The target is the ribonuclease P protein component from Seleniivibrio.

Target sequence: MSESFPKQDRIRTKRDFERVFRQGKKKQGRLVCLHYLYNKEDRTRVGITVSKKVDKRAVVRNLVKRRIREIFRRNRQSFPDCLDIVFRALPACAAAEYGELRDEIISLAADIGYKTTDTFPDKIV

Starting nanobody, numbered sequentially rather than by an antibody scheme: QVQLQESGGGLVQAGGSLRLSCAASGSISSLARVGWYRQAPGKQREFVAISSETNIDYAGSVKGRFTISRDNAKNTVYLQMNSLEPEDTAVYYCNVFYRIDNYWGQGTQVTVSA

This is the structural model for those sequences.
């Protein structure tokens, strides 16, 4: 299975970003906030935002984007299908170690679509 | 309907070992991601270990000490925990995840005394 991150799996338009921010749910971590919204596709799409509040230098912001993209690409099976997900980097993200960011992102992914044992929705296939 | 039940928790002294089991009431797809997460009082639930079709991965704090495994014939997921530390004290939850379906067990308490 490929760890590729093709363009069709990316949220690219301002409208789609705004829809996820406005209509989606969120899971807040220390380093990133995950905004997510169900889509009608058979795959999850990902957008990444890193504002100047994280770092004023574009090279640092681009490094943070590349790190988040790599973490998603390598851990795609940790995320639910059929979601539009926007990773919003928080100010602490610029100074974080890669493993720290990876572990937080994987932890947050598990809370997306979380259901208790008392409300199992479907059988395991 | 599928249910997950953890077992094997308990009280153990630092440096000790425990093996957690997670029994599923039905078949677990070989494509499902299985995992263990934990939650200490007052903290957010955190990733411990996951096993998928392509990857086995561990949180940095447990790497080298914990081992996840699965026995598909028994529909059971395991977590071998060695060299336990007081910081490992938490409720441990089994997780099975497939596509949009996310199943959790009720949890088993692990307490590591100094």
């Amino acid at each position: 299975m490929s760890e590729s991150f093709p363009k069709q799996d990316r949220i690219r338009t301002k409208r789609d970003f705004e829809r996820v921010f406005r209509q989606g749910k969120k899971k807040q971590g220390r380093l990133v906030c995950l905004h997510y919204l169900y889509n009608k596709e058979d795959r999850t799409r990902v957008g990444i935002t890193v504002s100047k509040k994280v770092d004023k230098r574009a090279v640092v912001r681009n490094l943070v984007k590349r790190r988040i993209r790599e973490i998603f690409r390598r851990n795609r099976q940790s995320f639910p299908d059929c979601l539009d997900i926007v990773f919003r980097a928080l100010p602490a993200c610029a100074a974080a170690e890669y493993g720290e960011l990876r572990d937080e992102i994987i932890s947050l992914a598990a809370d997306i679509g979380y259901k208790t044992t008392d409300t199992f929705p479907d059988k395991i296939v | 309907q599928v249910q997950l039940q953890e077992s094997g928790g308990g009280l153990v002294q630092a440096g000790g070992s425990l093996r957690l089991s997670c029994a599923a009431s039905g078949s677990i797809s070989s494509l499902a991601r299985v995992g263990w997460y934990r939650q200490a009082p007052g903290k957010q639930r955190e990733f411990v270990a996951i096993s998928s079709e392509t990857n086995i991965d561990y949180a940095g704090s447990v790497k080298g000490r914990f081992t996840i495994s699965r026995d598909n014939a028994k529909n059971t997921v395991y977590l071998q925990m060695n060299s336990l530390e007081p910081e490992d004290t938490a409720v441990y939850y089994c997780n099975v995840f497939y596509r949009i379906d996310n199943y959790w067990g009720q949890g088993t308490q692990v307490t590591v005394s100094a």

All structures and effects on binding described here come from computation, and none has been measured.

## Candidate 1: I50L and Y103A

I50L and Y103A on the binder: predicted binding is down from the starting design. These substitutions reshape a hydrophobic side chain in CDR2 and remove an aromatic ring from CDR3. Neither sequence docks convincingly, so contacts cannot explain the drop. The starting sequence remains the working design.

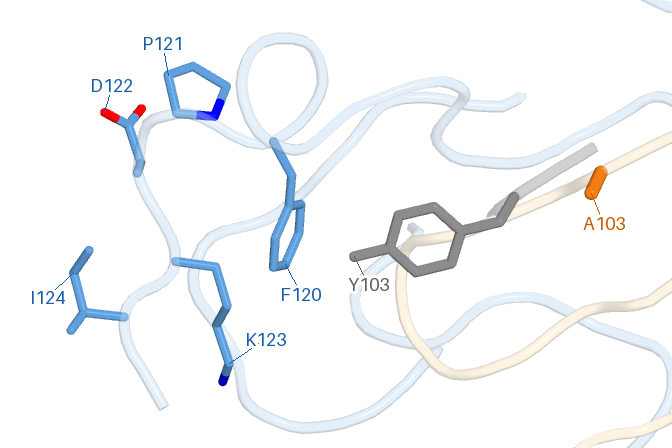
Y103A near target residues Phe120 to Ile124, with the old side chain in gray, the new one in orange and the target in blue. Dashes in these pictures mark polar contacts in a single prediction; a bond that most other predictions lack is treated as absent in the text.

## Candidate 2: F97R

F97R versus the working design: predicted to bind more strongly. A credible pose now appears, with CDR3 Arg97 lying against the target's Ser78, Phe79 and Pro80 and hydrogen bonding to its backbone at Ser78, Ala109, Ala110 and Ile112. Helix ends often expose carbonyl oxygens, which would suit arginine's donors far better than a phenyl ring. F97R is carried forward.

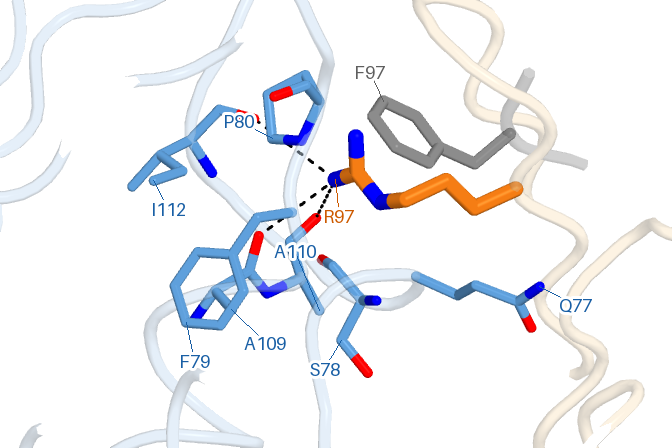
F97R beside target residues Ser78, Phe79, Pro80, Ala109, Ala110 and Ile112.

## Candidate 3: R33H and R97T

Let's talk about R33H and R97T. Together they are predicted to hurt binding badly, leaving no reliable pose. CDR1 Arg33 had rested on the target's Gln77 and Ser78 and hydrogen bonded to the latter. Threonine is probably too short for the backbone bonds of binder Arg97, but either change could contribute. Both are dropped.

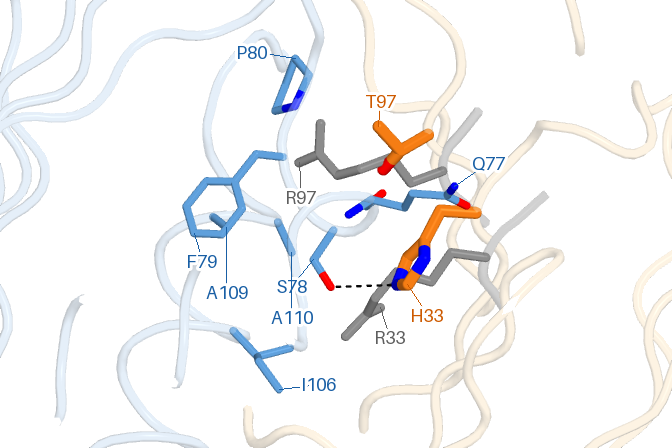
R33H and R97T with target residues Gln77, Ser78, Phe79, Ala109 and Ala110.

## Candidate 4: R33Q

R33Q on the binder: predicted binding goes up. Like arginine, glutamine contacts the target's Gln77 and Ser78 and hydrogen bonds to Ser78, so that bond needs no charge. Elsewhere, binder Asp57 settles against target Arg102, while binder Glu53 loses a backbone hydrogen bond to target Gln77. The smaller, neutral side chain may let the surfaces fit better. R33Q joins the working design.

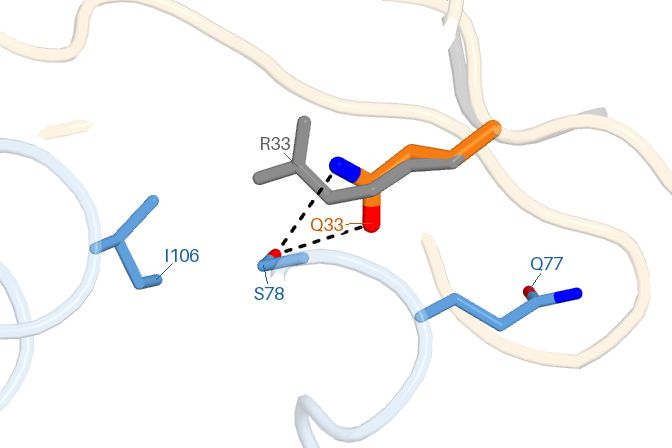
R33Q with target residues Gln77, Ser78 and Ile106.

## Candidate 5: R97V

R97V versus the working design: much weaker in the prediction, with no dependable pose. This time binder position 97 changes alone. Valine is short and has no side-chain donor, so it cannot reproduce arginine's bonds to the target backbone at Ser78, Ala109 and Ile112. Arg97 stays.

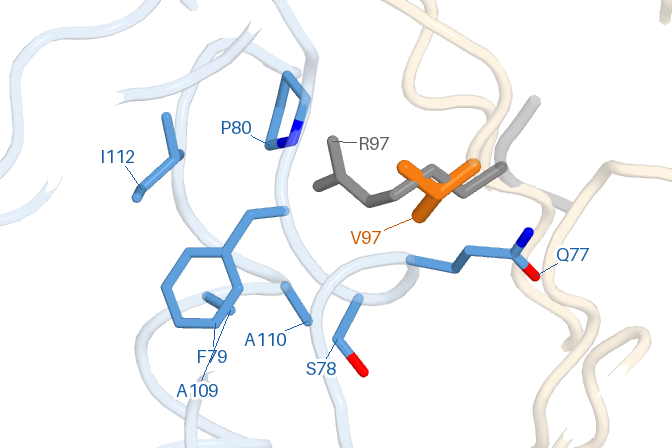
R97V among target residues Ser78, Phe79, Ala109 and Ile112.

## Candidate 6: R99E

Let's talk about R99E. It is expected to hurt binding. CDR3 Arg99 forms a salt bridge and a backbone-to-backbone hydrogen bond with target Asp81, whereas glutamate only grazes that residue, plausibly because the like charges repel. New packing between binder Trp104 and target Tyr114 does not compensate, and Arg99 is kept.

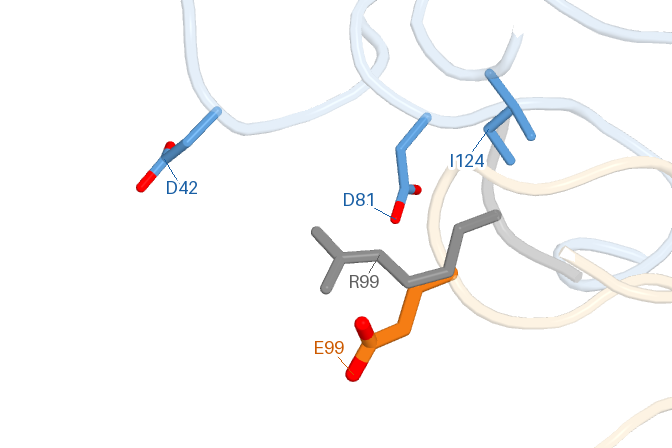
R99E with target residues Asp42, Asp81 and Ile124.

## Candidate 7: Y58W

Y58W on the binder: predicted binding is about flat. This CDR2 residue hydrogen bonds to target Arg102 through its own backbone, which tryptophan does just as tyrosine did. Binder Arg99 loses its backbone bond to target Asp81 at little apparent cost. The larger ring is not adopted.

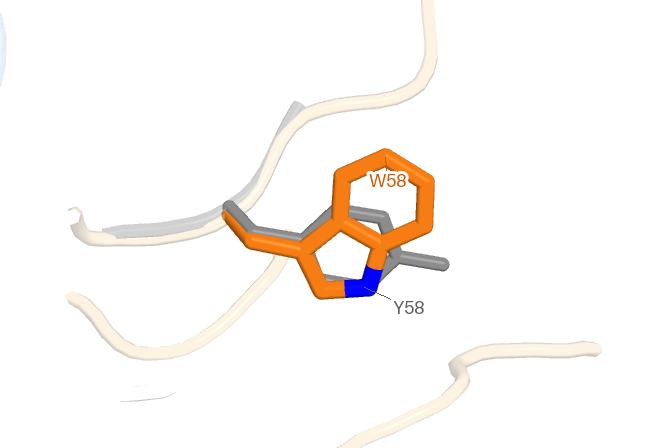
Y58W, with no target residue close enough to be drawn.

## Candidate 8: L31D

L31D versus the working design: roughly equivalent in predicted binding. The pose shifts, but this CDR1 position keeps its backbone hydrogen bond to target Gln77. A main-chain contact may be why such a drastic swap, hydrophobic to acidic, matters so little. Leu31 stays.

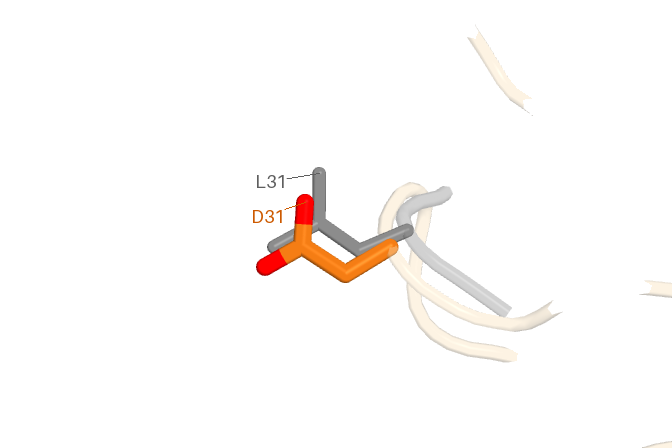
L31D, with no target residue near enough to appear.

## Candidate 9: S52L and I100V

Let's talk about S52L and I100V. The pair is predicted to hurt binding severely, and the docking becomes uncertain. CDR2 Ser52 had hydrogen bonded to target Gln77, which leucine's side chain cannot do, while CDR3 Ile100 only brushed the target's Asp81 and Tyr114. That makes S52L the likelier cause, though it is not tested alone. Neither is kept.

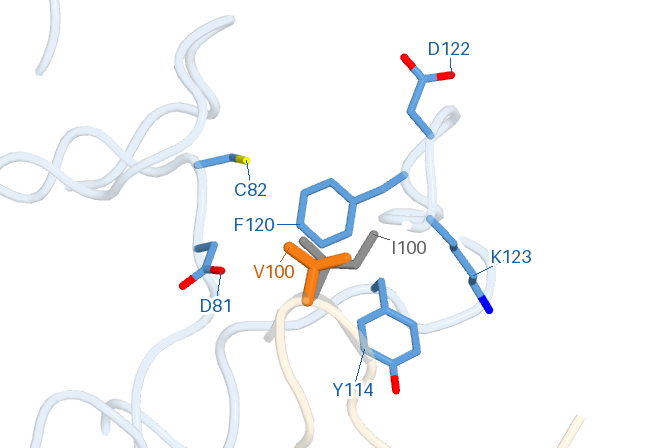
I100V laid onto the earlier design's pose, near target residues Asp81, Cys82 and Tyr114.

## Candidate 10: N102I

N102I on the binder: predicted binding falls sharply, and no trustworthy pose remains. The amide of CDR3 Asn102 had hydrogen bonded to the backbone of target Ala110. Isoleucine puts a branched hydrocarbon in its place, probably leaving that polar group without a partner. The binder keeps Asn102.

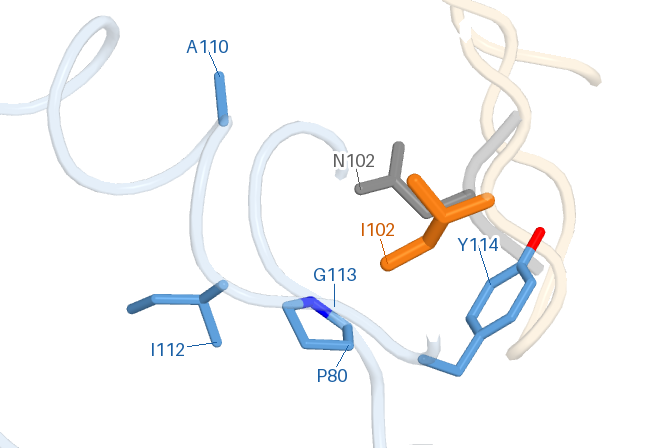
N102I laid onto the earlier design's pose, near target residues Ala110, Ile112, Gly113 and Tyr114.

## Candidate 11: A59F and R97T

A59F and R97T versus the working design: predicted to be far weaker, without a settled pose. CDR2 Ala59 had only skimmed target Asp103. Losing binder Arg97 and its backbone bonds could be enough to explain this, judging by the valine result, so we learn little about phenylalanine at 59. Both are discarded.

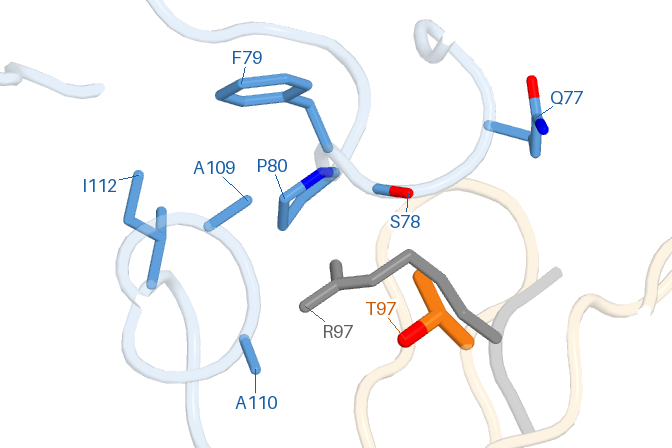
R97T near target residues Ser78, Phe79, Ala109 and Ile112.

## Candidate 12: R97K and Y98H

Let's talk about R97K and Y98H. Together these CDR3 substitutions are predicted to help binding. The pose shifts, and Lys97 lies against the target's Ser78, Ala110 and Tyr114, hydrogen bonding to the Ala110 backbone in place of arginine's partners. Lysine retains the reach and positive charge that valine and threonine lack.

Binder position 98 has no persistent target contact as either tyrosine or histidine, but it could influence loop shape, so the credit cannot be divided. Both enter the working design.

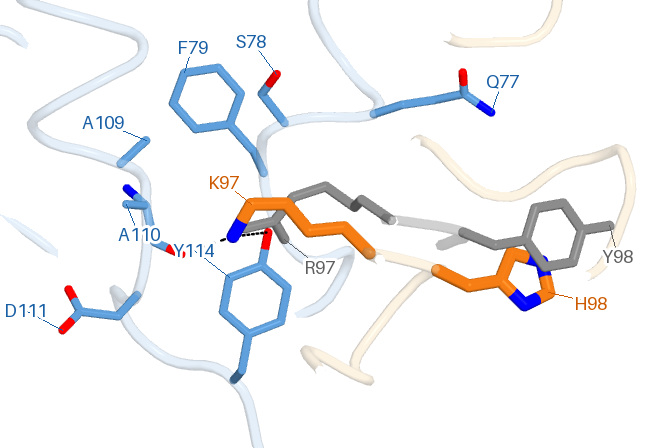
R97K and Y98H with target residues Ser78, Ala110 and Tyr114.

## Candidate 13: R99S and Y103W

R99S and Y103W on the binder: predicted binding is far down, and the pose is no longer reliable. Arg99 had packed against target Asp81 and bonded to it backbone to backbone, while binder Tyr103 lightly touched target Thr116. Serine may give up useful packing, or tryptophan may crowd CDR3. Neither is carried forward.

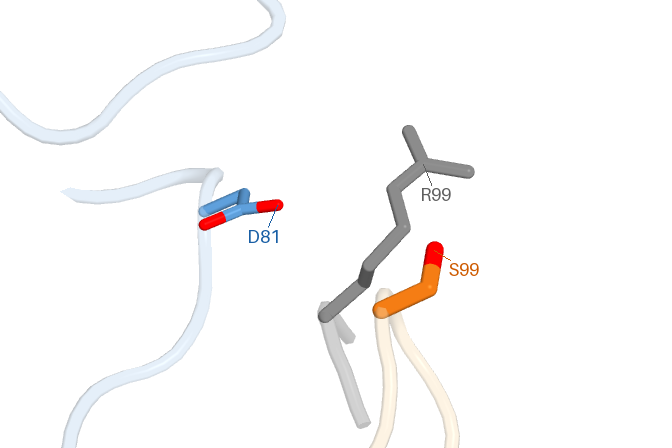
R99S laid onto the earlier design's pose, beside target Asp81.

## Candidate 14: Q33R

Q33R versus the working design: much weaker as modelled, with no convincing pose. This reversion replaces the glutamine that sits against the target's Gln77 and Ser78. Arginine made the same contacts earlier, so the size of the loss is surprising. Perhaps the pose adopted with binder Lys97 and His98 accommodates it less well. Gln33 stays.

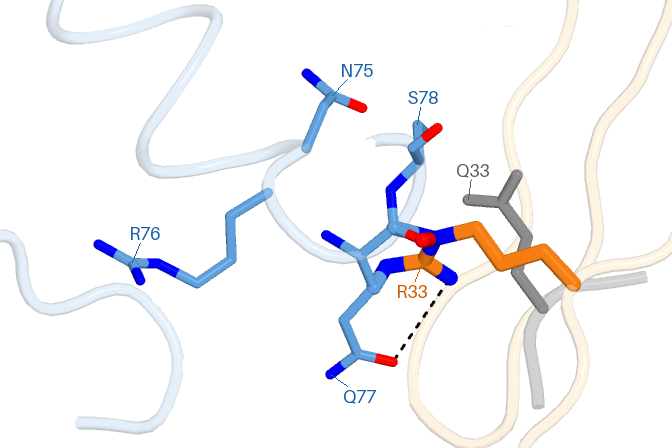
Q33R beside target residues Asn75, Arg76, Gln77 and Ser78.

## Candidate 15: I50F and S52N

Let's talk about I50F and S52N. They are predicted to hurt binding greatly, leaving the placement uncertain. Binder Ile50 had lightly touched the target's Asn75, Ser78 and Ile106, and binder Ser52 had hydrogen bonded to target Gln77. Both replacements are bulkier, so crowding in CDR2 is plausible, though either could be responsible. The pair is dropped.

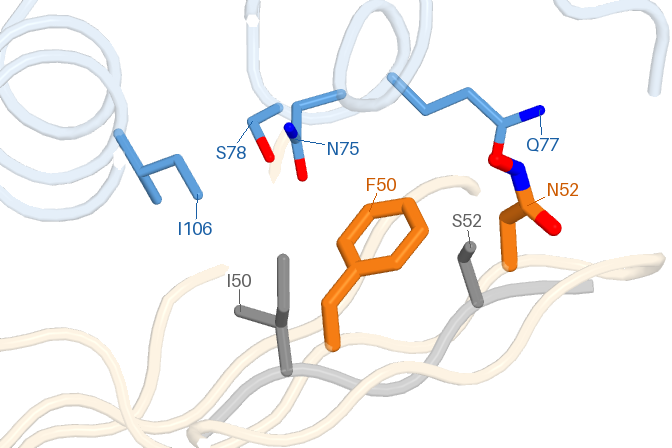
I50F and S52N facing target residues Asn75, Gln77, Ser78 and Ile106.

## Candidate 16: N55W

N55W on the binder: predicted binding drops steeply, and no credible pose emerges. CDR2 Asn55 had hydrogen bonded to target Asn75. Amides pair well because each can both donate and accept, and a bulky indole probably cannot match that geometry. Asn55 is retained.

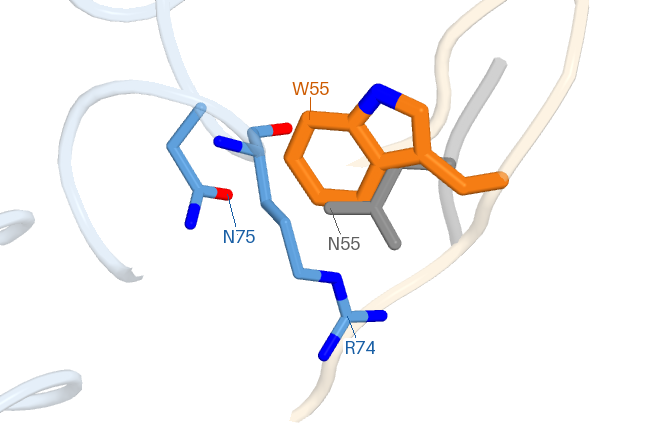
N55W laid onto the earlier design's pose, next to target residues Arg74 and Asn75.

## Candidate 17: I100A

I100A versus the working design: predicted to be weaker. In the current pose, binder Ile100 packs against target Cys82 and shares a backbone-to-backbone hydrogen bond with target Lys115. Alanine makes only glancing contacts, suggesting that the larger side chain helps seat CDR3. Binder Ile50 gains packing against target Ile106, but not enough to compensate. Ile100 stays.

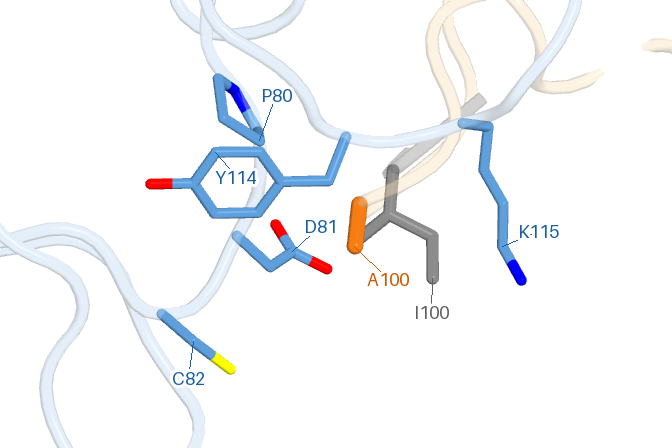
I100A among target residues Pro80, Asp81, Cys82, Tyr114 and Lys115.

## Candidate 18: D57Q and Y58N

Let's talk about D57Q and Y58N. These CDR2 substitutions together are predicted to help binding. Gln57 still packs against target Arg102 but trades aspartate's salt bridge for hydrogen bonds to both Arg102 and target Asn75. Asn58 preserves the backbone bond to target Arg102.

Elsewhere, binder Asn55 gains a hydrogen bond to the backbone of target Arg74, and binder Tyr103 packs against target Thr116. A wider polar network may outweigh the lost ion pair, although neither substitution is tested alone. Both are kept.

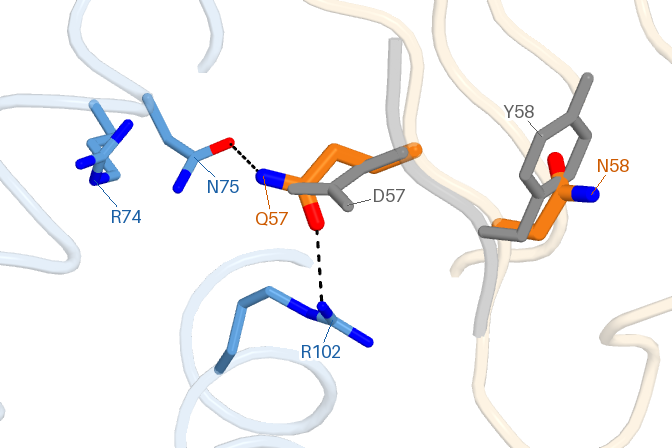
D57Q and Y58N with target residues Arg74, Asn75 and Arg102.

## The final design

Candidate 18 is the best overall, with a confidently modelled interface and far stronger predicted binding than the start. It carries R33Q, D57Q, Y58N, F97K and Y98H.

Final sequence: QVQLQESGGGLVQAGGSLRLSCAASGSISSLAQVGWYRQAPGKQREFVAISSETNIQNAGSVKGRFTISRDNAKNTVYLQMNSLEPEDTAVYYCNVKHRIDNYWGQGTQVTVSA

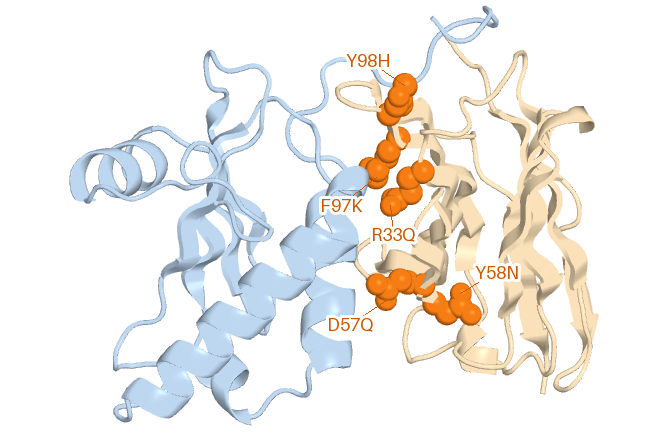
The whole final complex, with the target in pale blue, the binder in pale orange and side chains that differ from the start as orange spheres.

## What this target wants

The predictions favor a long, positively charged donor at binder position 97, lysine or arginine, reaching the target backbone around Ala110. In the same loop, they favor Asn102 bonding to that backbone, Ile100 filling space by target Cys82, and Arg99 near target Asp81.

Along the target's Arg74 to Ser78 stretch, the preference is for polar, neutral binder side chains: Gln33, Ser52, Asn55 and Gln57, the last also reaching target Arg102. Binder positions 31 and 58 contact through their backbones and appear tolerant.

The binder's framework contributes too, although it is never varied. Tyr37, Phe47 and Trp104 pack along the target surface from Asp103 to Asp111, and Arg45 forms a salt bridge with target Asp111.

On the binder, the predictions argue against short or nonpolar residues at 97, an acid at 99, alanine at 100, a return to arginine at 33, and hydrophobic replacements for Asn55 or Asn102. Extra bulk at 50 and 52 also looks unfavorable, though that evidence comes only from paired substitutions.